The surface this binder covers, on a nuclear transport factor 2 family protein from Deinococcus, includes an exposed helix with an acidic loop on one side and a patch of hydrophobic side chains on the other.

Target sequence: MTAMTSVSDVFMRVHEIFNTGDQQQIDTLFWPSSDLLVIGSDPQEWWEGEAPVRHVLRTQLNEMRAGGIQVQPGPRQRIVERGDTGWGAEDVHLVMPDGQVVPARLTLVCVRDGEEWRVAHWHLSFGVGNETALGQDLTM

Starting design, an 80-residue minibinder: MITEEEFAALSHEERLEFLARLMRRGVAGFDLDELERQARVALRFYVEESQNPETPGYYGFPKFILLYILNRIRQRRAAQ

Predicted complex (target, then binder):
Amino acid sequence: MTAMTSVSDVFMRVHEIFNTGDQQQIDTLFWPSSDLLVIGSDPQEWWEGEAPVRHVLRTQLNEMRAGGIQVQPGPRQRIVERGDTGWGAEDVHLVMPDGQVVPARLTLVCVRDGEEWRVAHWHLSFGVGNETALGQDLTM
Amino acid sequence: MITEEEFAALSHEERLEFLARLMRRGVAGFDLDELERQARVALRFYVEESQNPETPGYYGFPKFILLYILNRIRQRRAAQ
Repeated sequence: MTAMTSVSDVFMRVHEIFNTGDQQQIDTLFWPSSDLLVIGSDPQEWWEGEAPVRHVLRTQLNEMRAGGIQVQPGPRQRIVERGDTGWGAEDVHLVMPDGQVVPARLTLVCVRDGEEWRVAHWHLSFGVGNETALGQDLTM
Repeated sequence: MITEEEFAALSHEERLEFLARLMRRGVAGFDLDELERQARVALRFYVEESQNPETPGYYGFPKFILLYILNRIRQRRAAQ
């Protein structure tokens, strides 16, 4: 298990966890605080605190494996570190078993715990057009 | 042919096995009408479960998987 000595390492750990299903890596991923927040892509997906977040991540790893879904980096990433706080966003590609790609975007805010970084905030979204979000079909 | 009651009675692991089978069939593209019917039975369960205040949104990928399968069915029918 590679130490997370940069925010970039945290993003790589997220990919590793989801692609391998390694439940043990969840134990050291998140900042152990009541301030932890994970927001998923679906409206009900708002989880506060370490216990709900760990439970959801473990459940979702099993679900992704059942679906044969892999995670790959997309073309964009931006990472900033300022003292003991760091943040970033990246494109994430969900690769389905038939080879189709569902693009997503992941934002992480991380804090340094000693020499290692931990996730304090996570936001995953799908990049849908505003016309879709507002119920407008501007194509044929 | 599974019913809503039968699907709800499955264990969590059994439901995941069901979803894995649906995804493999969805990739293969056989029997689209039956595939859609089964996917909608399972989807109704997860839509209801996502509203459960004890486990709000905990089962995020089953719903995503089923919606993906239904979208692929639509795409394949439109291509015919």

The binder meets this surface mainly with its second and fourth helices. All structures and outcomes here are computed, and none has been measured. Each trial mutates the working design, the best binder so far, and is judged against it.

The first trial is Y58V+G60N, in the fourth helix. Y58 rests against target W47, H55 and V56, while G60 only grazes the target. In silico, the pair should raise affinity. V58 trades target W47 for T59, the backbone at binder positions 57 and 58 hydrogen-bonds to target Q60, and N60 hydrogen-bonds to target Q44 and E45. The smaller valine may let the backbone approach more closely, though either mutation could be responsible. Both enter the working design.

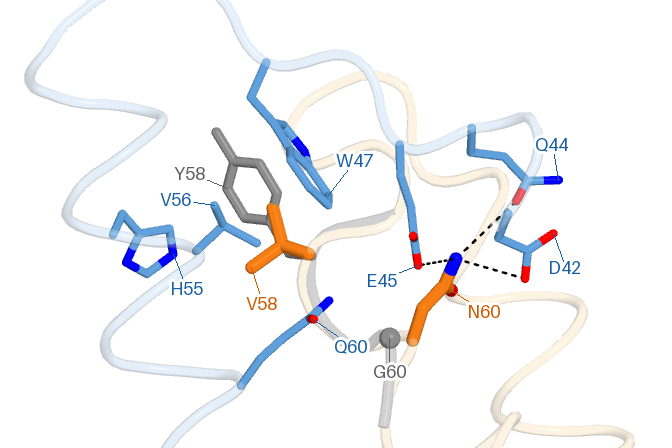
Y58V+G60N near target Q44, E45, W47 and Q60, with old side chains gray, new ones orange and target residues blue. The close-ups each come from a single predicted structure, whose polar contacts are dashed; the description keeps to bonds found in a majority of the models.

Next, Y59F+P62A changes residues that lean on target T59 and E63, respectively. Against the working design, it ranks far lower for predicted binding. The model finds no reliable placement for the binder, so contacts cannot explain the drop.

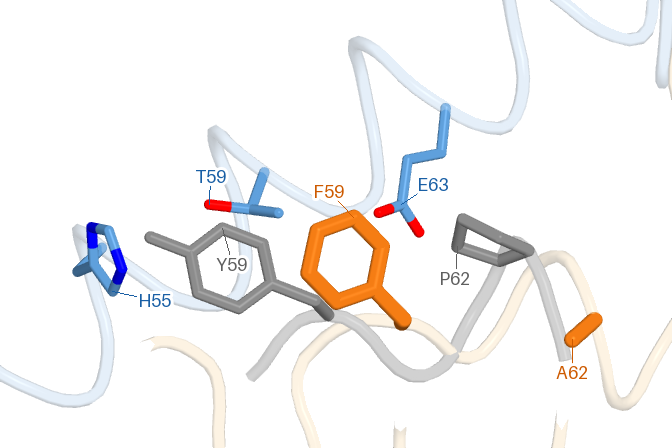
Y59F+P62A with target H55, T59 and E63.

In Q51L+P56M+N60Q, Q51 skims target Q44, the backbone of loop residue P56 hydrogen-bonds to target W47, and N60 bonds to target Q44 and E45. Swap these in and the binder is predicted to be much weaker. The longer glutamine loses the E45 hydrogen bond, and V58 leaves target H55 and V56. Removing the rigid proline may unsettle the loop.

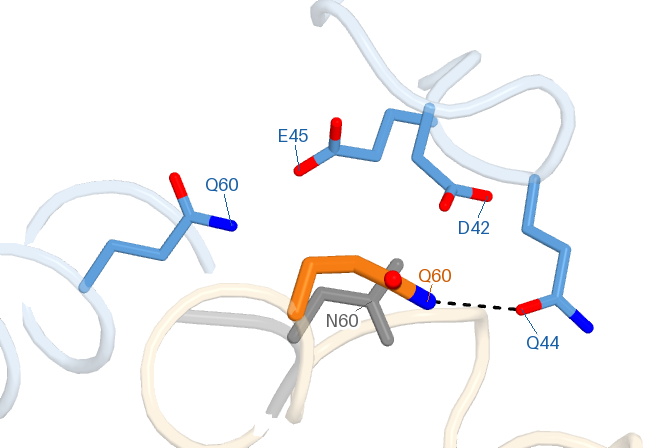
N60Q with target D42, Q44, E45 and Q60.

L16W+V27K+P56L alters that proline and two second-helix residues: L16, against target E63 and A66, and V27, against target P97 and D98. Binding is expected to decrease sharply. W16 adds target G67, but K27 loses P97 and the backbone bonds to target Q60 vanish, again suggesting a disturbed loop.

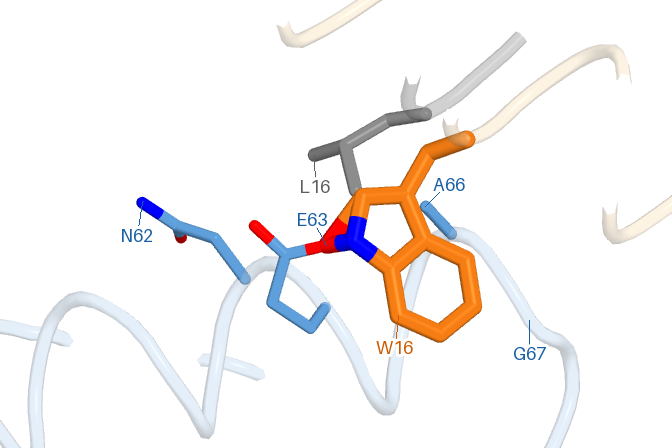
L16W with target N62, E63, A66 and G67.

N60F+P62D replaces the asparagine bonded to target Q44 and E45 and the proline against target E63. This greatly weakens predicted affinity. F60 touches its neighbors but cannot make those hydrogen bonds, and D62 puts a negative charge beside E63, where repulsion is likely.

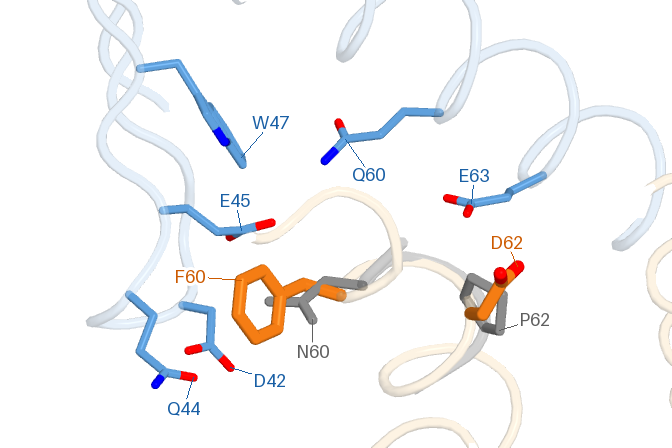
N60F+P62D with target Q44, E45 and E63.

In K63E+I65N, K63 forms a salt bridge with target D42, and I65 lies loosely near target G67 and I69. According to the prediction, the variant binds far worse. The new glutamate finds no lasting partner and N65 stays peripheral. Reversing the charge beside an acidic loop is a plausible cause.

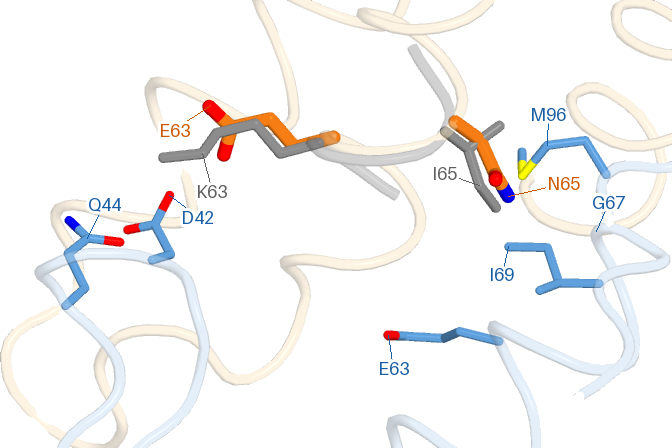
K63E+I65N with target D42, G67 and I69.

S50D+P62I+Y68N changes a serine just reaching target Q44, the proline on target E63, and a tyrosine that covers target M96, D98, Q100 and V102 and hydrogen-bonds to D98. In silico, affinity should fall steeply. The binder shifts, and none of the new residues holds a contact. Losing the broad aromatic ring may remove an anchor.

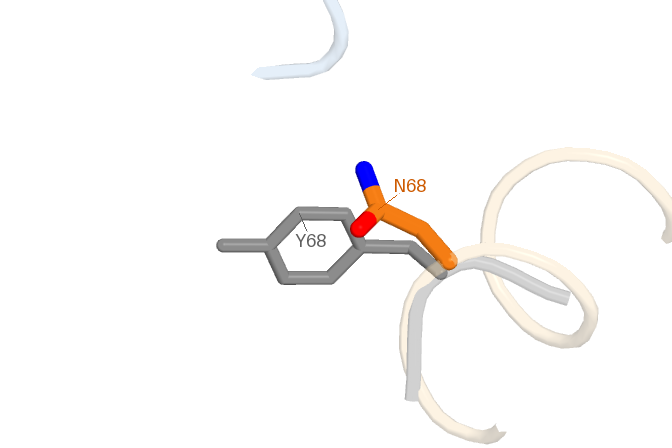
Y68N, with the old binder overlaid on the new pose and no target residue near enough to draw.

L16K+A20N+V27N makes the second helix more polar where L16 meets target E63 and A66, A20 brushes A66, and V27 meets target P97 and D98. It ranks far below the working design for predicted binding. N20 hydrogen-bonds to the target backbone at A66 and G67, but K16 and N27 largely disengage. The new bonds apparently cannot replace nonpolar contact.

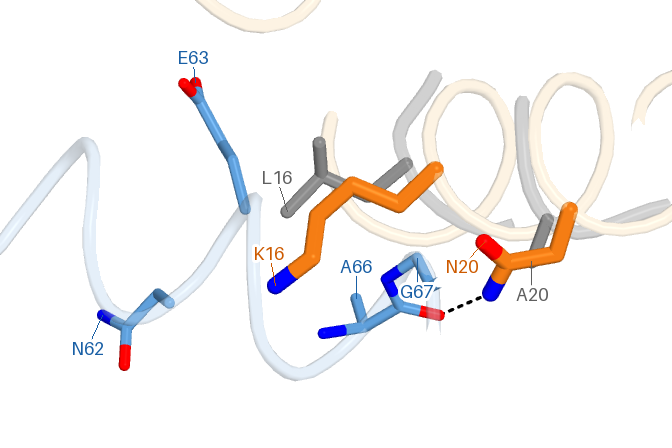
L16K+A20N with target N62, E63, A66 and G67.

In M23L+P56L+Y59Q, the old residues meet target P97, W47 and T59, respectively. The result is a much weaker binder in the model. L23 gains target G67 and I69, but Q59 leaves T59 and V58 slips off target H55 and V56. The start of the fourth helix seems to lose its seating.

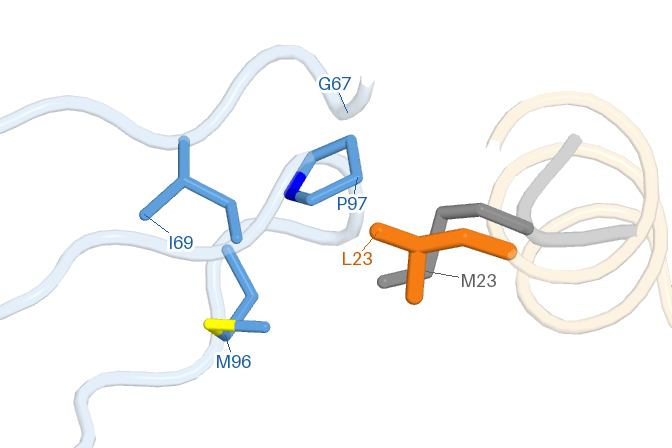
M23L with target G67, I69, M96 and P97.

F61Y+R72K involves F61, against target Q60, E63, M64 and I69, and R72, which touches target Q100 and forms a salt bridge with D98. Binding is expected to drop substantially. K72 keeps the bridge, but Y61 loses I69, and Y68 loses its close fit with target D98 and V102. The added hydroxyl may suit this partly nonpolar spot poorly, though its effect is not isolated.

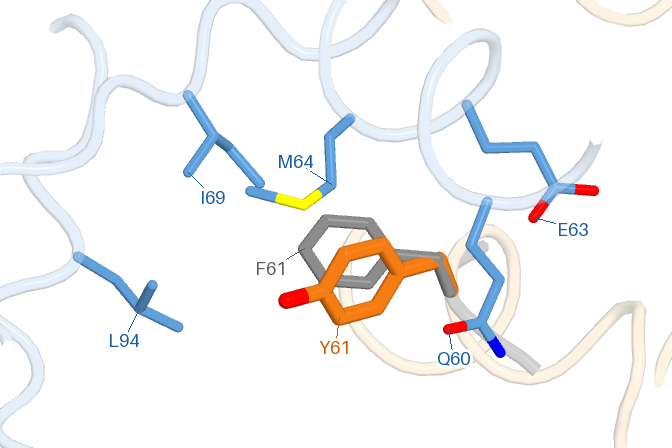
F61Y with target Q60, E63, M64 and I69.

F64W+Y68V changes both rings on the hydrophobic patch: F64 sits among target I69, L94, M96, V102 and F126, with Y68 alongside over M96 to V102. Predicted affinity suffers badly. W64 loses I69, V68 keeps only M96, and the bridge from K63 to target D42 breaks. One side chain is probably too bulky and the other too short.

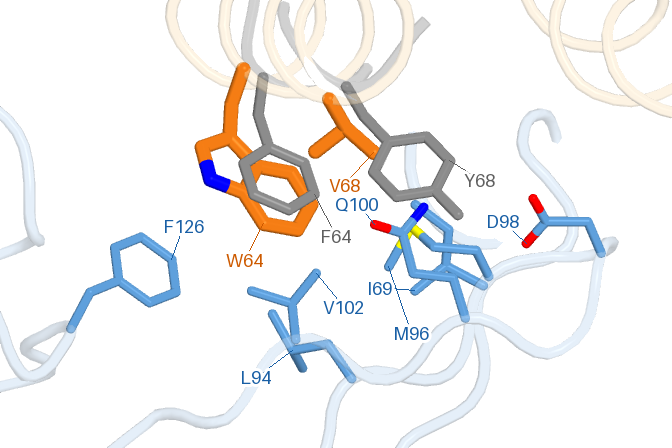
F64W+Y68V with target I69, L94, M96, D98, V102 and F126.

N60G+F61A+P62A trims the residues that bond to target Q44 and E45, reach target M64 and I69, and lean on target E63, respectively. According to the prediction, it binds better than the working design. The side-chain bonds of N60 and the longer reach of F61 disappear, but A62 adds a backbone hydrogen bond to E63, which Y59 now touches too. Unlike proline, alanine has a backbone NH to donate, and small residues may let the helix settle closer. All three mutations carry forward, with the credit undivided.

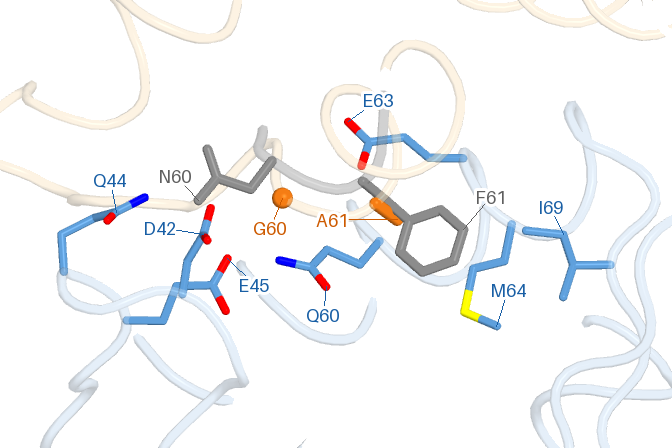
N60G+F61A with target Q44, E45, Q60, E63, M64 and I69.

A61G+A62I revisits those alanines, which both touch target E63 and bond to it through their backbones, with A61 also meeting target Q60. In silico, this should lower affinity. The bonds survive, but G61 has no side chain to set against the target. Glycine and branched isoleucine may also be less comfortable in a helix.

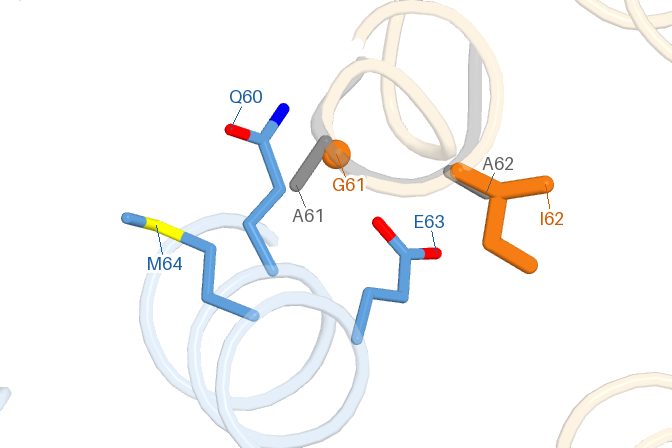
A61G+A62I with target Q60, E63 and M64.

In P56M+A62K+R72Y, P56 meets target Q44 and W47, A62 bonds to target E63, and R72 pairs with target D98. The variant ranks far lower for predicted binding. K62 gains a salt bridge to E63 but loses the backbone bond, M56 turns toward target P52 and H55, and Y72 hardly reaches D98. The new bridge seems too little to offset the losses.

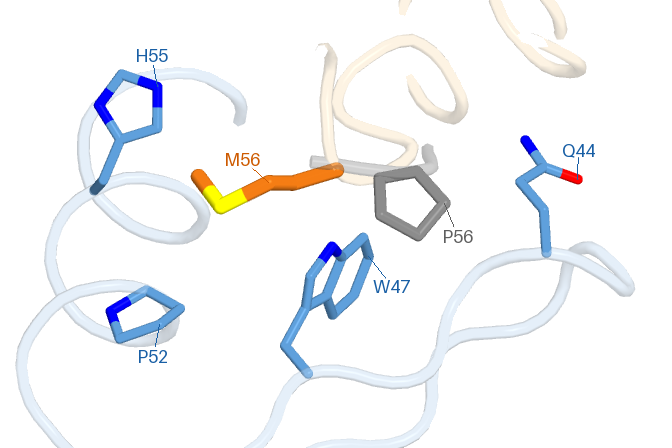
P56M with target Q44, W47, P52 and H55.

A20I+Y68N changes the alanine against target A66 and the tyrosine spanning target M96, D98, Q100 and V102. The modelled binder ends up much weaker. I20 moves to target G67, L16 loses target N62 and A66, and N68 retains only M96. Asparagine again looks too small to replace the ring, and isoleucine may displace the second helix.

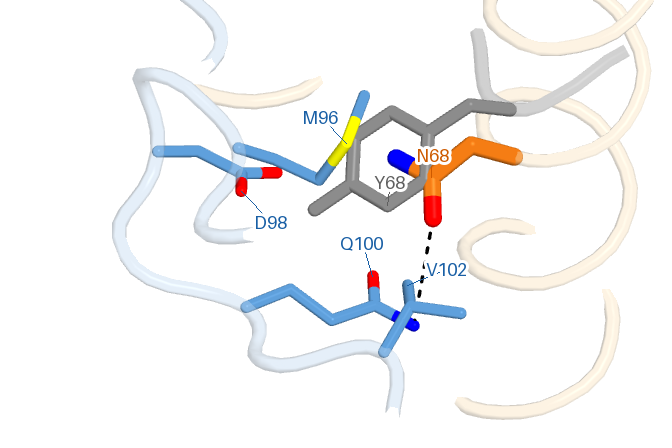
Y68N with target M96, D98, Q100 and V102.

L16F+A20E+Y68W enlarges the same two positions along with L16, which lies against target N62, E63 and A66. Binding is expected to decrease. F16 and E20 largely let go of A66, while W68 loses target V102 and moves its hydrogen bond from D98 to Q100. Keeping a ring may explain why the drop is milder than in trials with a small residue at 68.

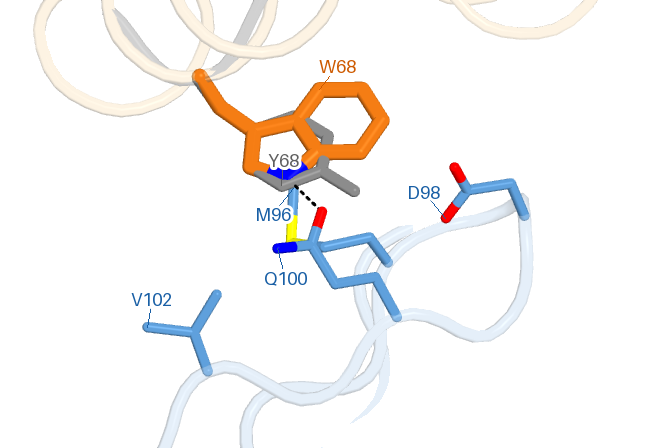
Y68W with target M96, D98, Q100 and V102.

A61L+R72Y replaces the alanine against target Q60 and E63 and the arginine bridging to target D98. This weakens predicted affinity. L61 reaches target M64, but neutral Y72 only skims D98 and Q100, so the lost salt bridge is a likely cost.

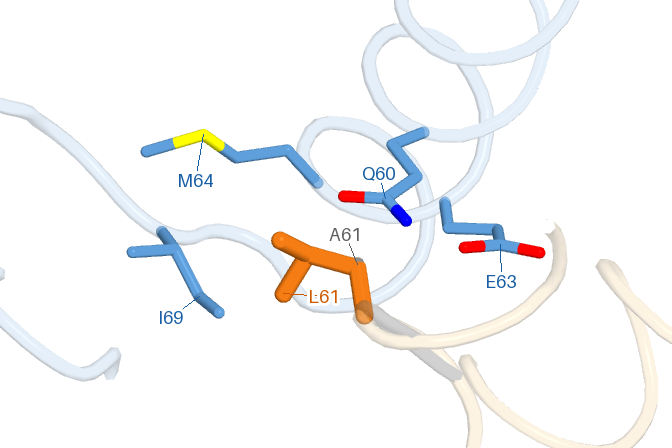
A61L with target Q60, E63, M64 and I69.

The best design overall comes from the N60G+F61A+P62A trial. With glycine restored at 60, it differs from the start by Y58V+F61A+P62A and is predicted to bind far better, with a confidently modelled interface.

Final design: MITEEEFAALSHEERLEFLARLMRRGVAGFDLDELERQARVALRFYVEESQNPETPGVYGAAKFILLYILNRIRQRRAAQ

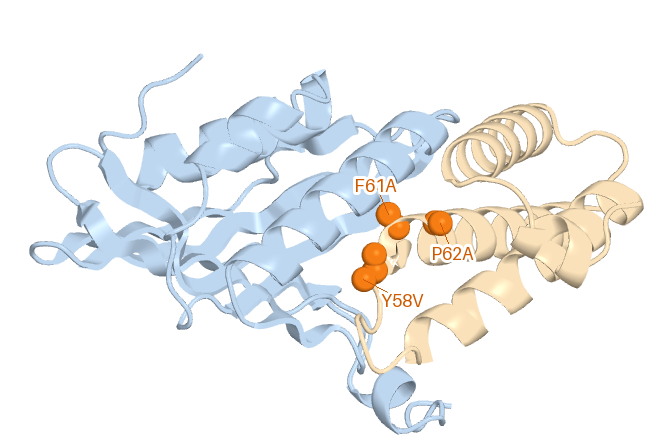
The final complex, with the target pale blue, the binder pale orange and side chains that differ from the start as orange spheres.

Every trial combines mutations, so preferences at single positions are inferences. At the start of the binder's fourth helix, the predictions favor compact residues, V58, G60, A61 and A62, in a stretch whose backbone hydrogen-bonds to target Q60 and E63. They also favor keeping P56 and Y59, since every variant replacing either fares far worse.

Farther along, the favored binder has F64 in the target's hydrophobic patch, Y68 spanning target M96 and V102 while bonding to D98, and positive K63 and R72 opposite target D42 and D98. On its second helix, modest nonpolar residues at 16, 20, 23 and 27 cover target A66 and P97. The predictions argue against acidic binder residues near target D42 or E63, a small side chain at binder position 68, and extra bulk or polarity on the contact face of the second helix.